The target is Histidine kinase/HSP90-like ATPase domain-containing protein, from Bacteroidia.

Target sequence: MATHHNITLSGQDSMHKLERFAEEVSNYYHLDDTYFSNVIMCLDALKSFCEQGYQGEEWLIEIDVFSERKGLVFSVKDEGGVLSPSMVPEQVTPELLDQEAGELLFTLGSLSDVMEGNEENGTVELIFSTHSMHRELSLKRAALLNEYFHQGVEVRSN

Starting minibinder: MSEEEEEDLEILKELLEALEKVGEKLEEAKEKGSPSSKEIKEFVAFIANVEKVGFNPEDEEAKELADEVRDKAKELKREALDLFIEARRRR

Here is the predicted structure of the unmutated complex.
């Protein structure tokens, strides 16, 4: 039976709330230290995106956390619609950084193992697998990261 | 060592070099004392993708390098997260 955790984020929440929630989830699901960092950064990215997207208006997002066969699922819902499932790209590539919401989507897609839009539920779903990535997928990601890093690490002017 | 493992070894060397360059930029950010939140997030996103590369070679040289890449990525991600949390607590 799936176990369930929930957090509601708003513009008033501090980093301490995000850290506490990440600790709670990590302890309950026995997550590796690596996933703790990923969870915190994903939560902060969501908060930061909503802070910018709502431009000072009040906002709330709900995040439900539960275990499934595919991994630990973070189901994110923004009733106001600034974050929506239709924004999720088919692939997470550095080209996202040139698009609206690209910093968010690159961060979420890079730190989770799977990022999906669920139009039926109106959610963006992040999945953190407890398994190593498939070798072929790992090689593909390594090649994309090498291309991204070379573009982002330019010759120093010094 | 097989042909496939030779390719893995070369990719691992490239990833380690890339991680070392990111480490240099993190060190520069630490010395400045005020790294941007966006910059740190980009470093962490890159490091996390490298960390997800799941090389499991049988050759000892490749195995040691794979462990080195994994350990370096973990170290750098912890350093970047510490900078991120510290920067946000100061605001």
């Amino acid at each position: 039976m799936a176990t369930h955790h929930n957090i509601t984020l708003s513009g008033q929440d501090s980093m301490h709330k995000l850290e506490r929630f990440a600790e709670e989830v990590s302890n309950y699901y026995h997550l590796d230290d690596t996933y703790f960092s990923n969870v915190i950064m994903c939560l902060d990215a969501l908060k930061s995106f909503c802070e910018q997207g709502y431009q000072g208006e009040e906002w709330l997002i709900e995040i439900d956390v539960f275990s499934e066969r595919k991994g630990l699922v973070f189901s994110v819902k923004d009733e106001g619609g600034v974050l929506s499932p239709s924004m999720v790209p088919e692939q997470v590539t550095p080209e996202l950084l040139d698009q609206e919401a690209g910093e968010l989507l690159f961060t979420l897609g890079s730190l989770s193992d799977v990022m999906e839009g669920n139009e039926e539920n109106g959610t963006v779903e992040l999945i953190f697998s407890t398994h190593s990535m498939h070798r072929e997928l790992s090689l593909k990601r390594a090649a994309l990261l090498n291309e991204y890093f070379h573009q982002g690490v330019e010759v120093r002017s010094n | 060592m097989s042909e496939e493992e030779e390719e893995d070894l070369e990719i691992l060397k490239e990833l380690l070099e890339a991680l070392e360059k990111v480490g240099e930029k993190l060190e520069e950010a630490k010395e400045k004392g005020s790294p941007s939140s966006k910059e740190i997030k980009e470093f962490v996103a890159f490091i996390a993708n490298v960390e997800k590369v799941g090389f499991n070679p049988e050759d000892e040289e490749a195995k040691e390098l794979a462990d080195e890449v994994r350990d370096k990525a973990k170290e750098l991600k912890r350093e970047a997260l510490d900078l991120f949390i510290e920067a946000r607590r100061r605001r």

Every structure and binding verdict here comes from computation rather than experiment.

Round 1 makes two binder edits, N49A and F84Y. N49 only grazes target S110, R141 and L145, while F84 rests against target M15, M41 and D44. The pair seems not to matter for predicted binding, so the parent sequence stays. A49 sits against target R141 and A142, and the Y84 hydroxyl hydrogen bonds to target D44. Binder residues 84 and 88 both leave target M15, which may offset the gains.

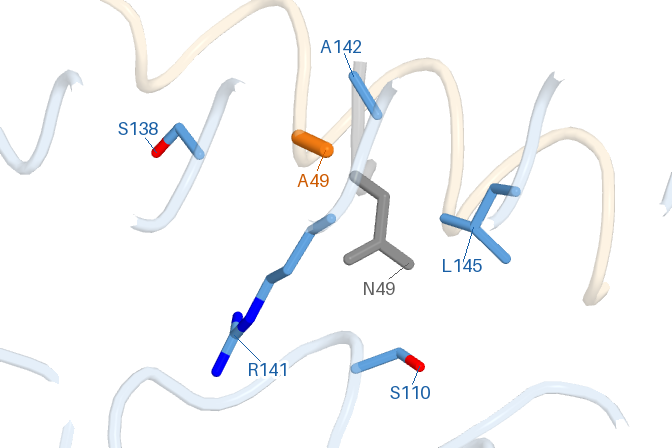
N49A beside target S110, R141, A142 and L145, with the old side chain gray, the new one orange and target residues blue. Here and below, any dashes link polar atoms that lie close in one sampled model; some don't hold up in repeat predictions, and the text doesn't count them.

Round 2 tries V44H and V53T in helix 2. V44 contacts target M41 and L111, and V53 contacts target S138. Carrying both edits, the binder is predicted to attach more firmly, and this becomes the parent sequence. H44 keeps valine's partners, reaches target N38 and hydrogen bonds to target S37, while T53 adds target L139. Histidine plausibly suits this partly polar, partly hydrophobic patch, though neither edit is tested alone.

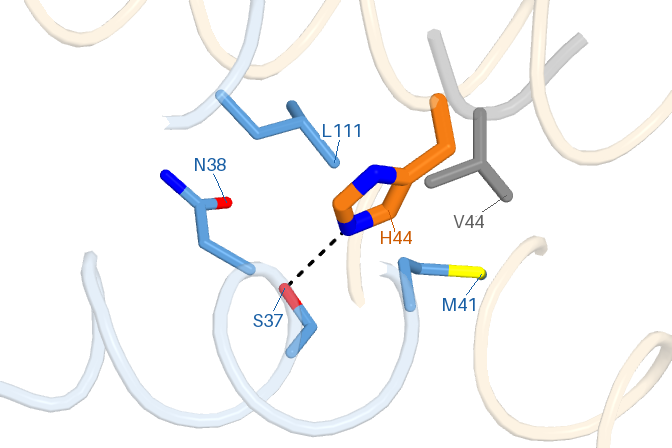
V44H with target S37, N38, M41 and L111.

Round 3 is K77H in helix 3, where the lysine hydrogen bonds to the target's N38 and T34 backbone. The change seems to hurt modelled binding and is dropped. H77 lies against target T34 and S37 without either bond, and binder H44 loses its bond to S37. Lysine's reach and charged tip probably serve this site better.

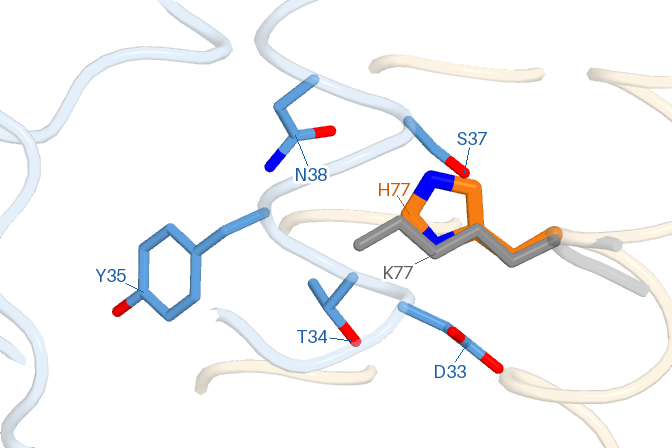
K77H with target D33, T34, S37 and N38.

Round 4 combines K21E, A45I and F84Y. K21 has no stable partner, A45 brushes target S110, L111 and L145, and F84 contacts target M15, M41 and D44. As a result of these edits, predicted affinity increases, and all three enter the parent sequence. E21 hydrogen bonds to target H150, I45 fits against target T107, L111 and L145, and Y84 adds a hydrogen bond to target D44. Isoleucine may fill hydrophobic space that alanine leaves open, but the credit cannot be divided.

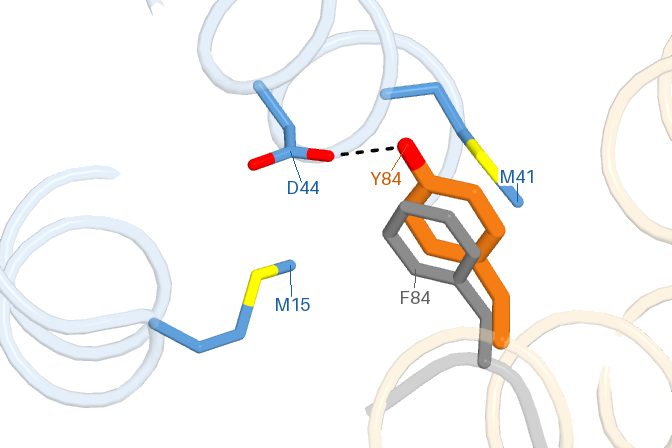
F84Y with target M15, M41 and D44.

Round 5 makes N49S, replacing a helix 2 asparagine that leans on target R141 and A142. Its computed effect is to strengthen binding, so it is kept. S49 itself only skims target S110 and L145. The binder shifts, however, and its E4 gains a salt bridge and a backbone hydrogen bond with target R135, while its K52 loses a salt bridge to target D113. The benefit may therefore come indirectly, from how the whole binder sits.

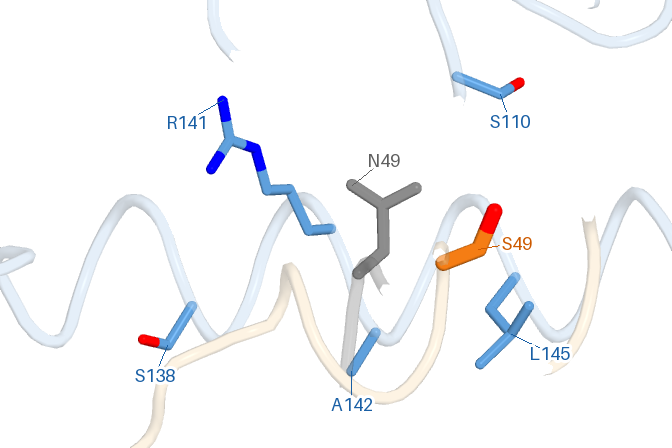
N49S with target S110, R141, A142 and L145.

Round 6 pairs S36T, at a loop position with no lasting target contact, with I85L, where isoleucine touches target E19. In this variant the modelled interaction is weakened, and the parent sequence stands. T36 reaches target S157 and N158, and L85 adds target M15. But the binder moves, and its E4 and E7 lose contacts with target R135, possibly a poor trade.

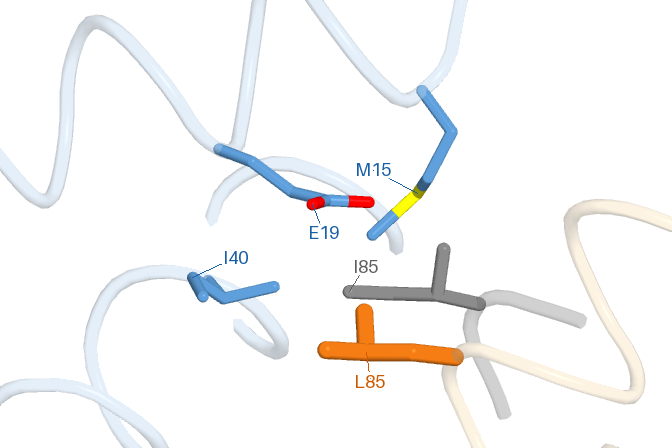
I85L with target M15, E19 and I40.

Round 7 brings K25W, H44S and S49L. K25 has no regular partner, H44 bonds to target S37 and contacts N38 and M41, and S49 grazes target S110 and L145. The trio seems to hurt predicted binding and is discarded. W25 finds no partner either, L49 presses on target S110, L145 and Y148, and S44 keeps only target M41. Losing histidine's contacts is one plausible cause, and extra bulk at binder position 49 is another.

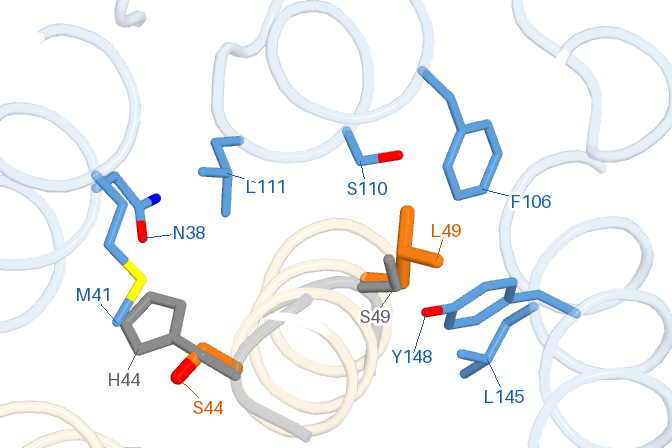
H44S and S49L with target N38, M41, S110, L145 and Y148.

Round 8 tests K38Y and A87L. K38 just reaches target E103, and A87 makes no consistent contact. With these edits the binder is expected to attach less firmly, so neither is kept. Y38 settles against target E103, while L87 stays off the interface. Removing a positive charge near that glutamate may cost something, though the contacts show no clear loss.

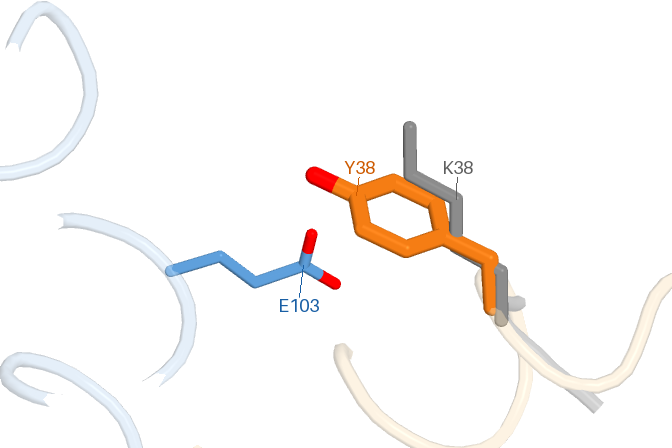
K38Y with target E103.

Round 9 is K41R, at a helix 2 lysine that forms a salt bridge with target E103. The change seems to do essentially nothing to predicted binding, and the parent sequence keeps lysine. R41 makes the same bridge, suggesting that either positive side chain will serve.

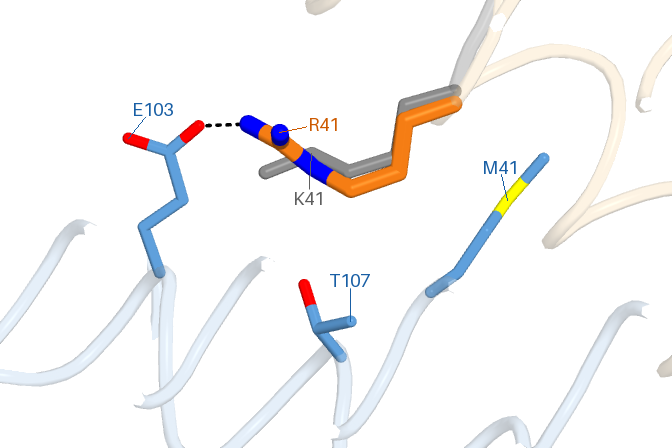
K41R with target M41, E103 and T107.

Round 10 takes S36T alone, at the loop serine that lacks a stable target partner. Computed affinity decreases, and serine stays. T36 has no partner either, and binder F55 loses contact with target A142. The contacts do not really explain this, although a branched side chain might disturb the loop. S36T could thus account for round 6, leaving I85L unresolved.

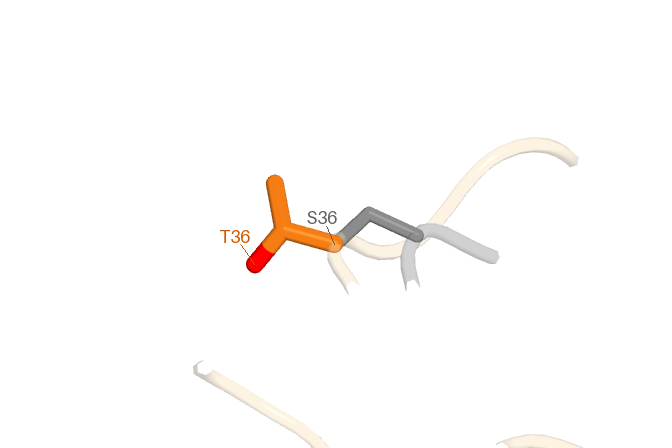
S36T, with no target residue near enough to draw.

Round 11 makes K52R in helix 2. K52 hydrogen bonds to the backbone of target G109 and S112 and lies against target D113 and the like-charged R141. The edit's predicted effect is to weaken binding, so it is dropped. R52 bonds to the backbone of target S110, L111 and S112 and forms a salt bridge with D113. Meanwhile the binder shifts and its E4 lets go of target R135, so an attractive local bridge may come at a larger cost elsewhere.

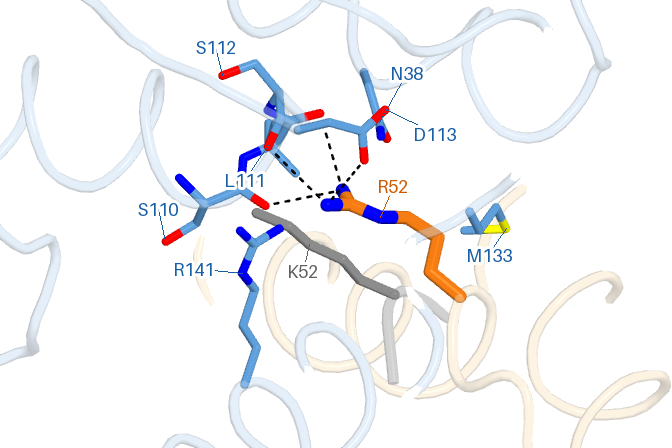
K52R with target S110, L111, S112, D113 and R141.

Round 12 combines K41H, H44Q and Y84R. K41 pairs with target E103, H44 bonds to target S37, and Y84 bonds to target D44, with both rings touching target M41. In this variant the predicted interaction is greatly weakened, and the parent sequence is unchanged. The binder cannot be placed reliably, so there are no new contacts to interpret. Disturbing three interface positions at once is probably too much, but no single edit can be blamed.

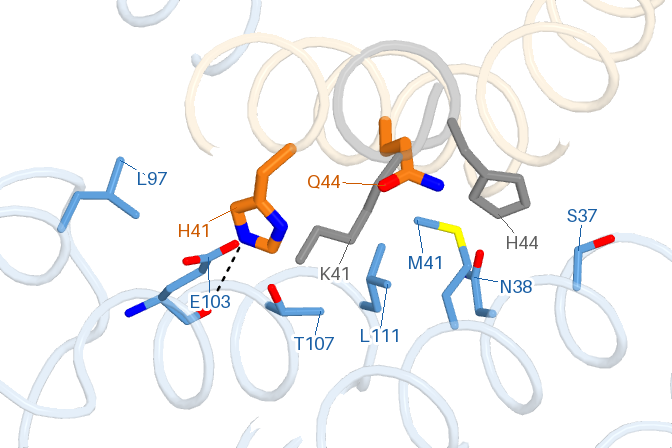
H44Q and K41H with target S37, N38, M41 and E103.

Round 13 isolates K38Y, replacing the lysine that lightly touches target E103. It seems to hurt computed binding and is not kept. Y38 again rests on E103, but the binder shifts, its E7 and D8 lose contacts with target R135, and its V50 leaves target L145. Lysine likely suits this acidic neighbor better, and round 8 can be explained without A87L.

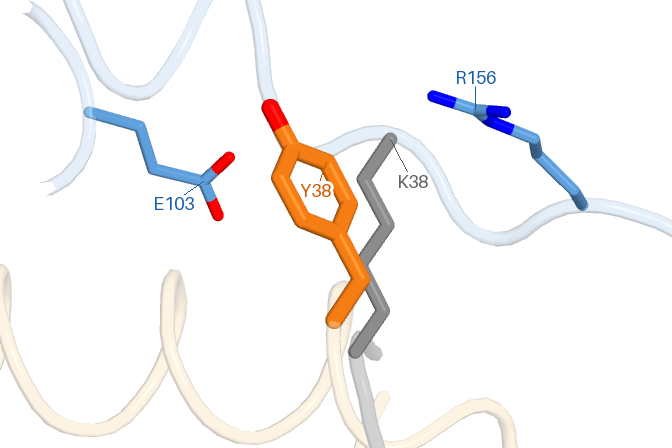
K38Y with target E103 and R156.

Round 14 applies K77H to the current parent sequence, where K77 hydrogen bonds to target N38 and to both the side chain and backbone of target T34. Carrying it, the binder is predicted to attach far less firmly, so lysine stays. H77 does bond to target S37 and N38 this time, but not to T34. Both histidine variants lose the T34 backbone bond, which suggests that it matters.

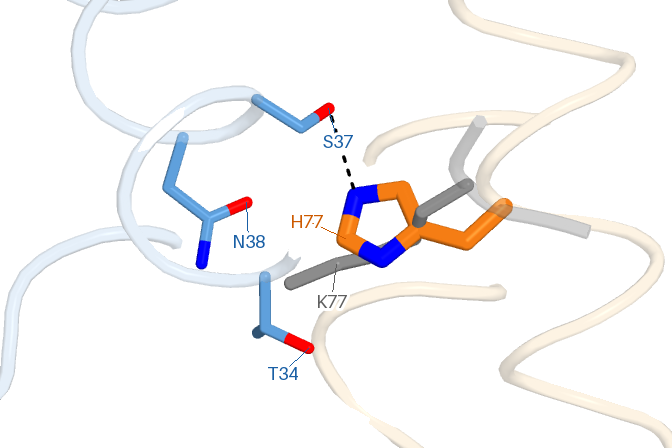
K77H with target T34, S37 and N38.

Round 15 joins E4R with K38Y. E4, in helix 1, holds target R135 through a salt bridge and a backbone hydrogen bond, and K38 grazes target E103. As a result of the pair, expected affinity decreases, and neither is adopted. R4 bridges to target E136 but sits near the like-charged R135, while Y38 contacts target E103 and bonds to R156. The binder shifts, and its E7 and D8 lose R135 contacts. Repulsion may contribute, but K38Y alone already produces those losses.

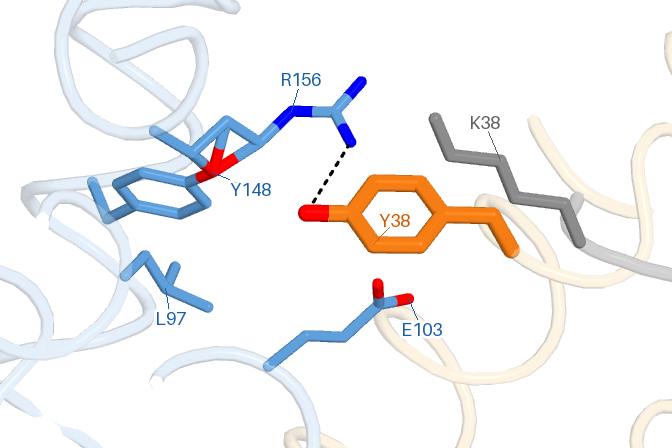
K38Y with target L97, E103, Y148 and R156.

The best design is the round 5 sequence, carrying K21E, V44H, A45I, N49S, V53T and F84Y. Its predicted binding is far better than the starting design's, and its interface is modelled with confidence.

Final sequence: MSEEEEEDLEILKELLEALEEVGEKLEEAKEKGSPSSKEIKEFHIFIASVEKTGFNPEDEEAKELADEVRDKAKELKREALDLYIEARRRR

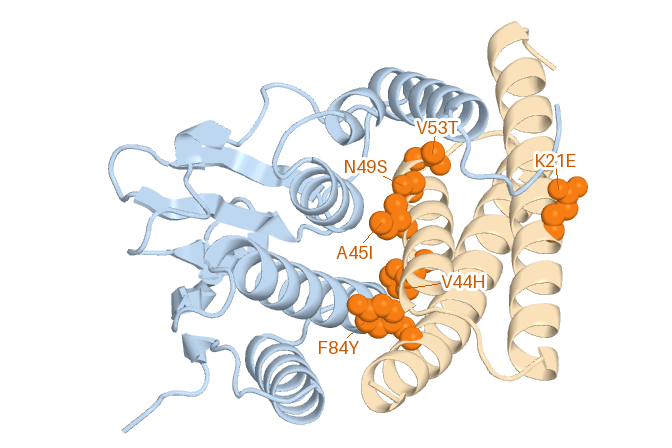
The final complex, with the target pale blue, the binder pale orange and side chains that differ from the start as orange spheres.

For this target, the predictions favor hydrophobic contacts bordered by well-placed polar groups. Binder H44 and Y84 both cover target M41 while hydrogen bonding to target S37 and D44, respectively. Binder I45 meets target T107 and L111, and binder F46 and V50 meet target L145. Binder F55 covers target L139 and A142, and binder L81 lies on target F36 and I40. H44, I45 and Y84 arrive in combined edits, so their individual worth is inferred.

Around that core, the predictions favor complementary charges: acidic binder residues at 4, 7 and 8 for target R135, lysine or arginine at 41 for target E103, and basic residues at 74, 88 and 89 for target D33, D44 and E19. Single edits support lysine at binder positions 38, 52 and especially 77, and serine at 36 and 49.

The edits to avoid are K77H, K52R, K38Y, S36T and the combination of K41H, H44Q and Y84R. Be wary, too, of any new local contact that comes with loosening helix 1 from target R135.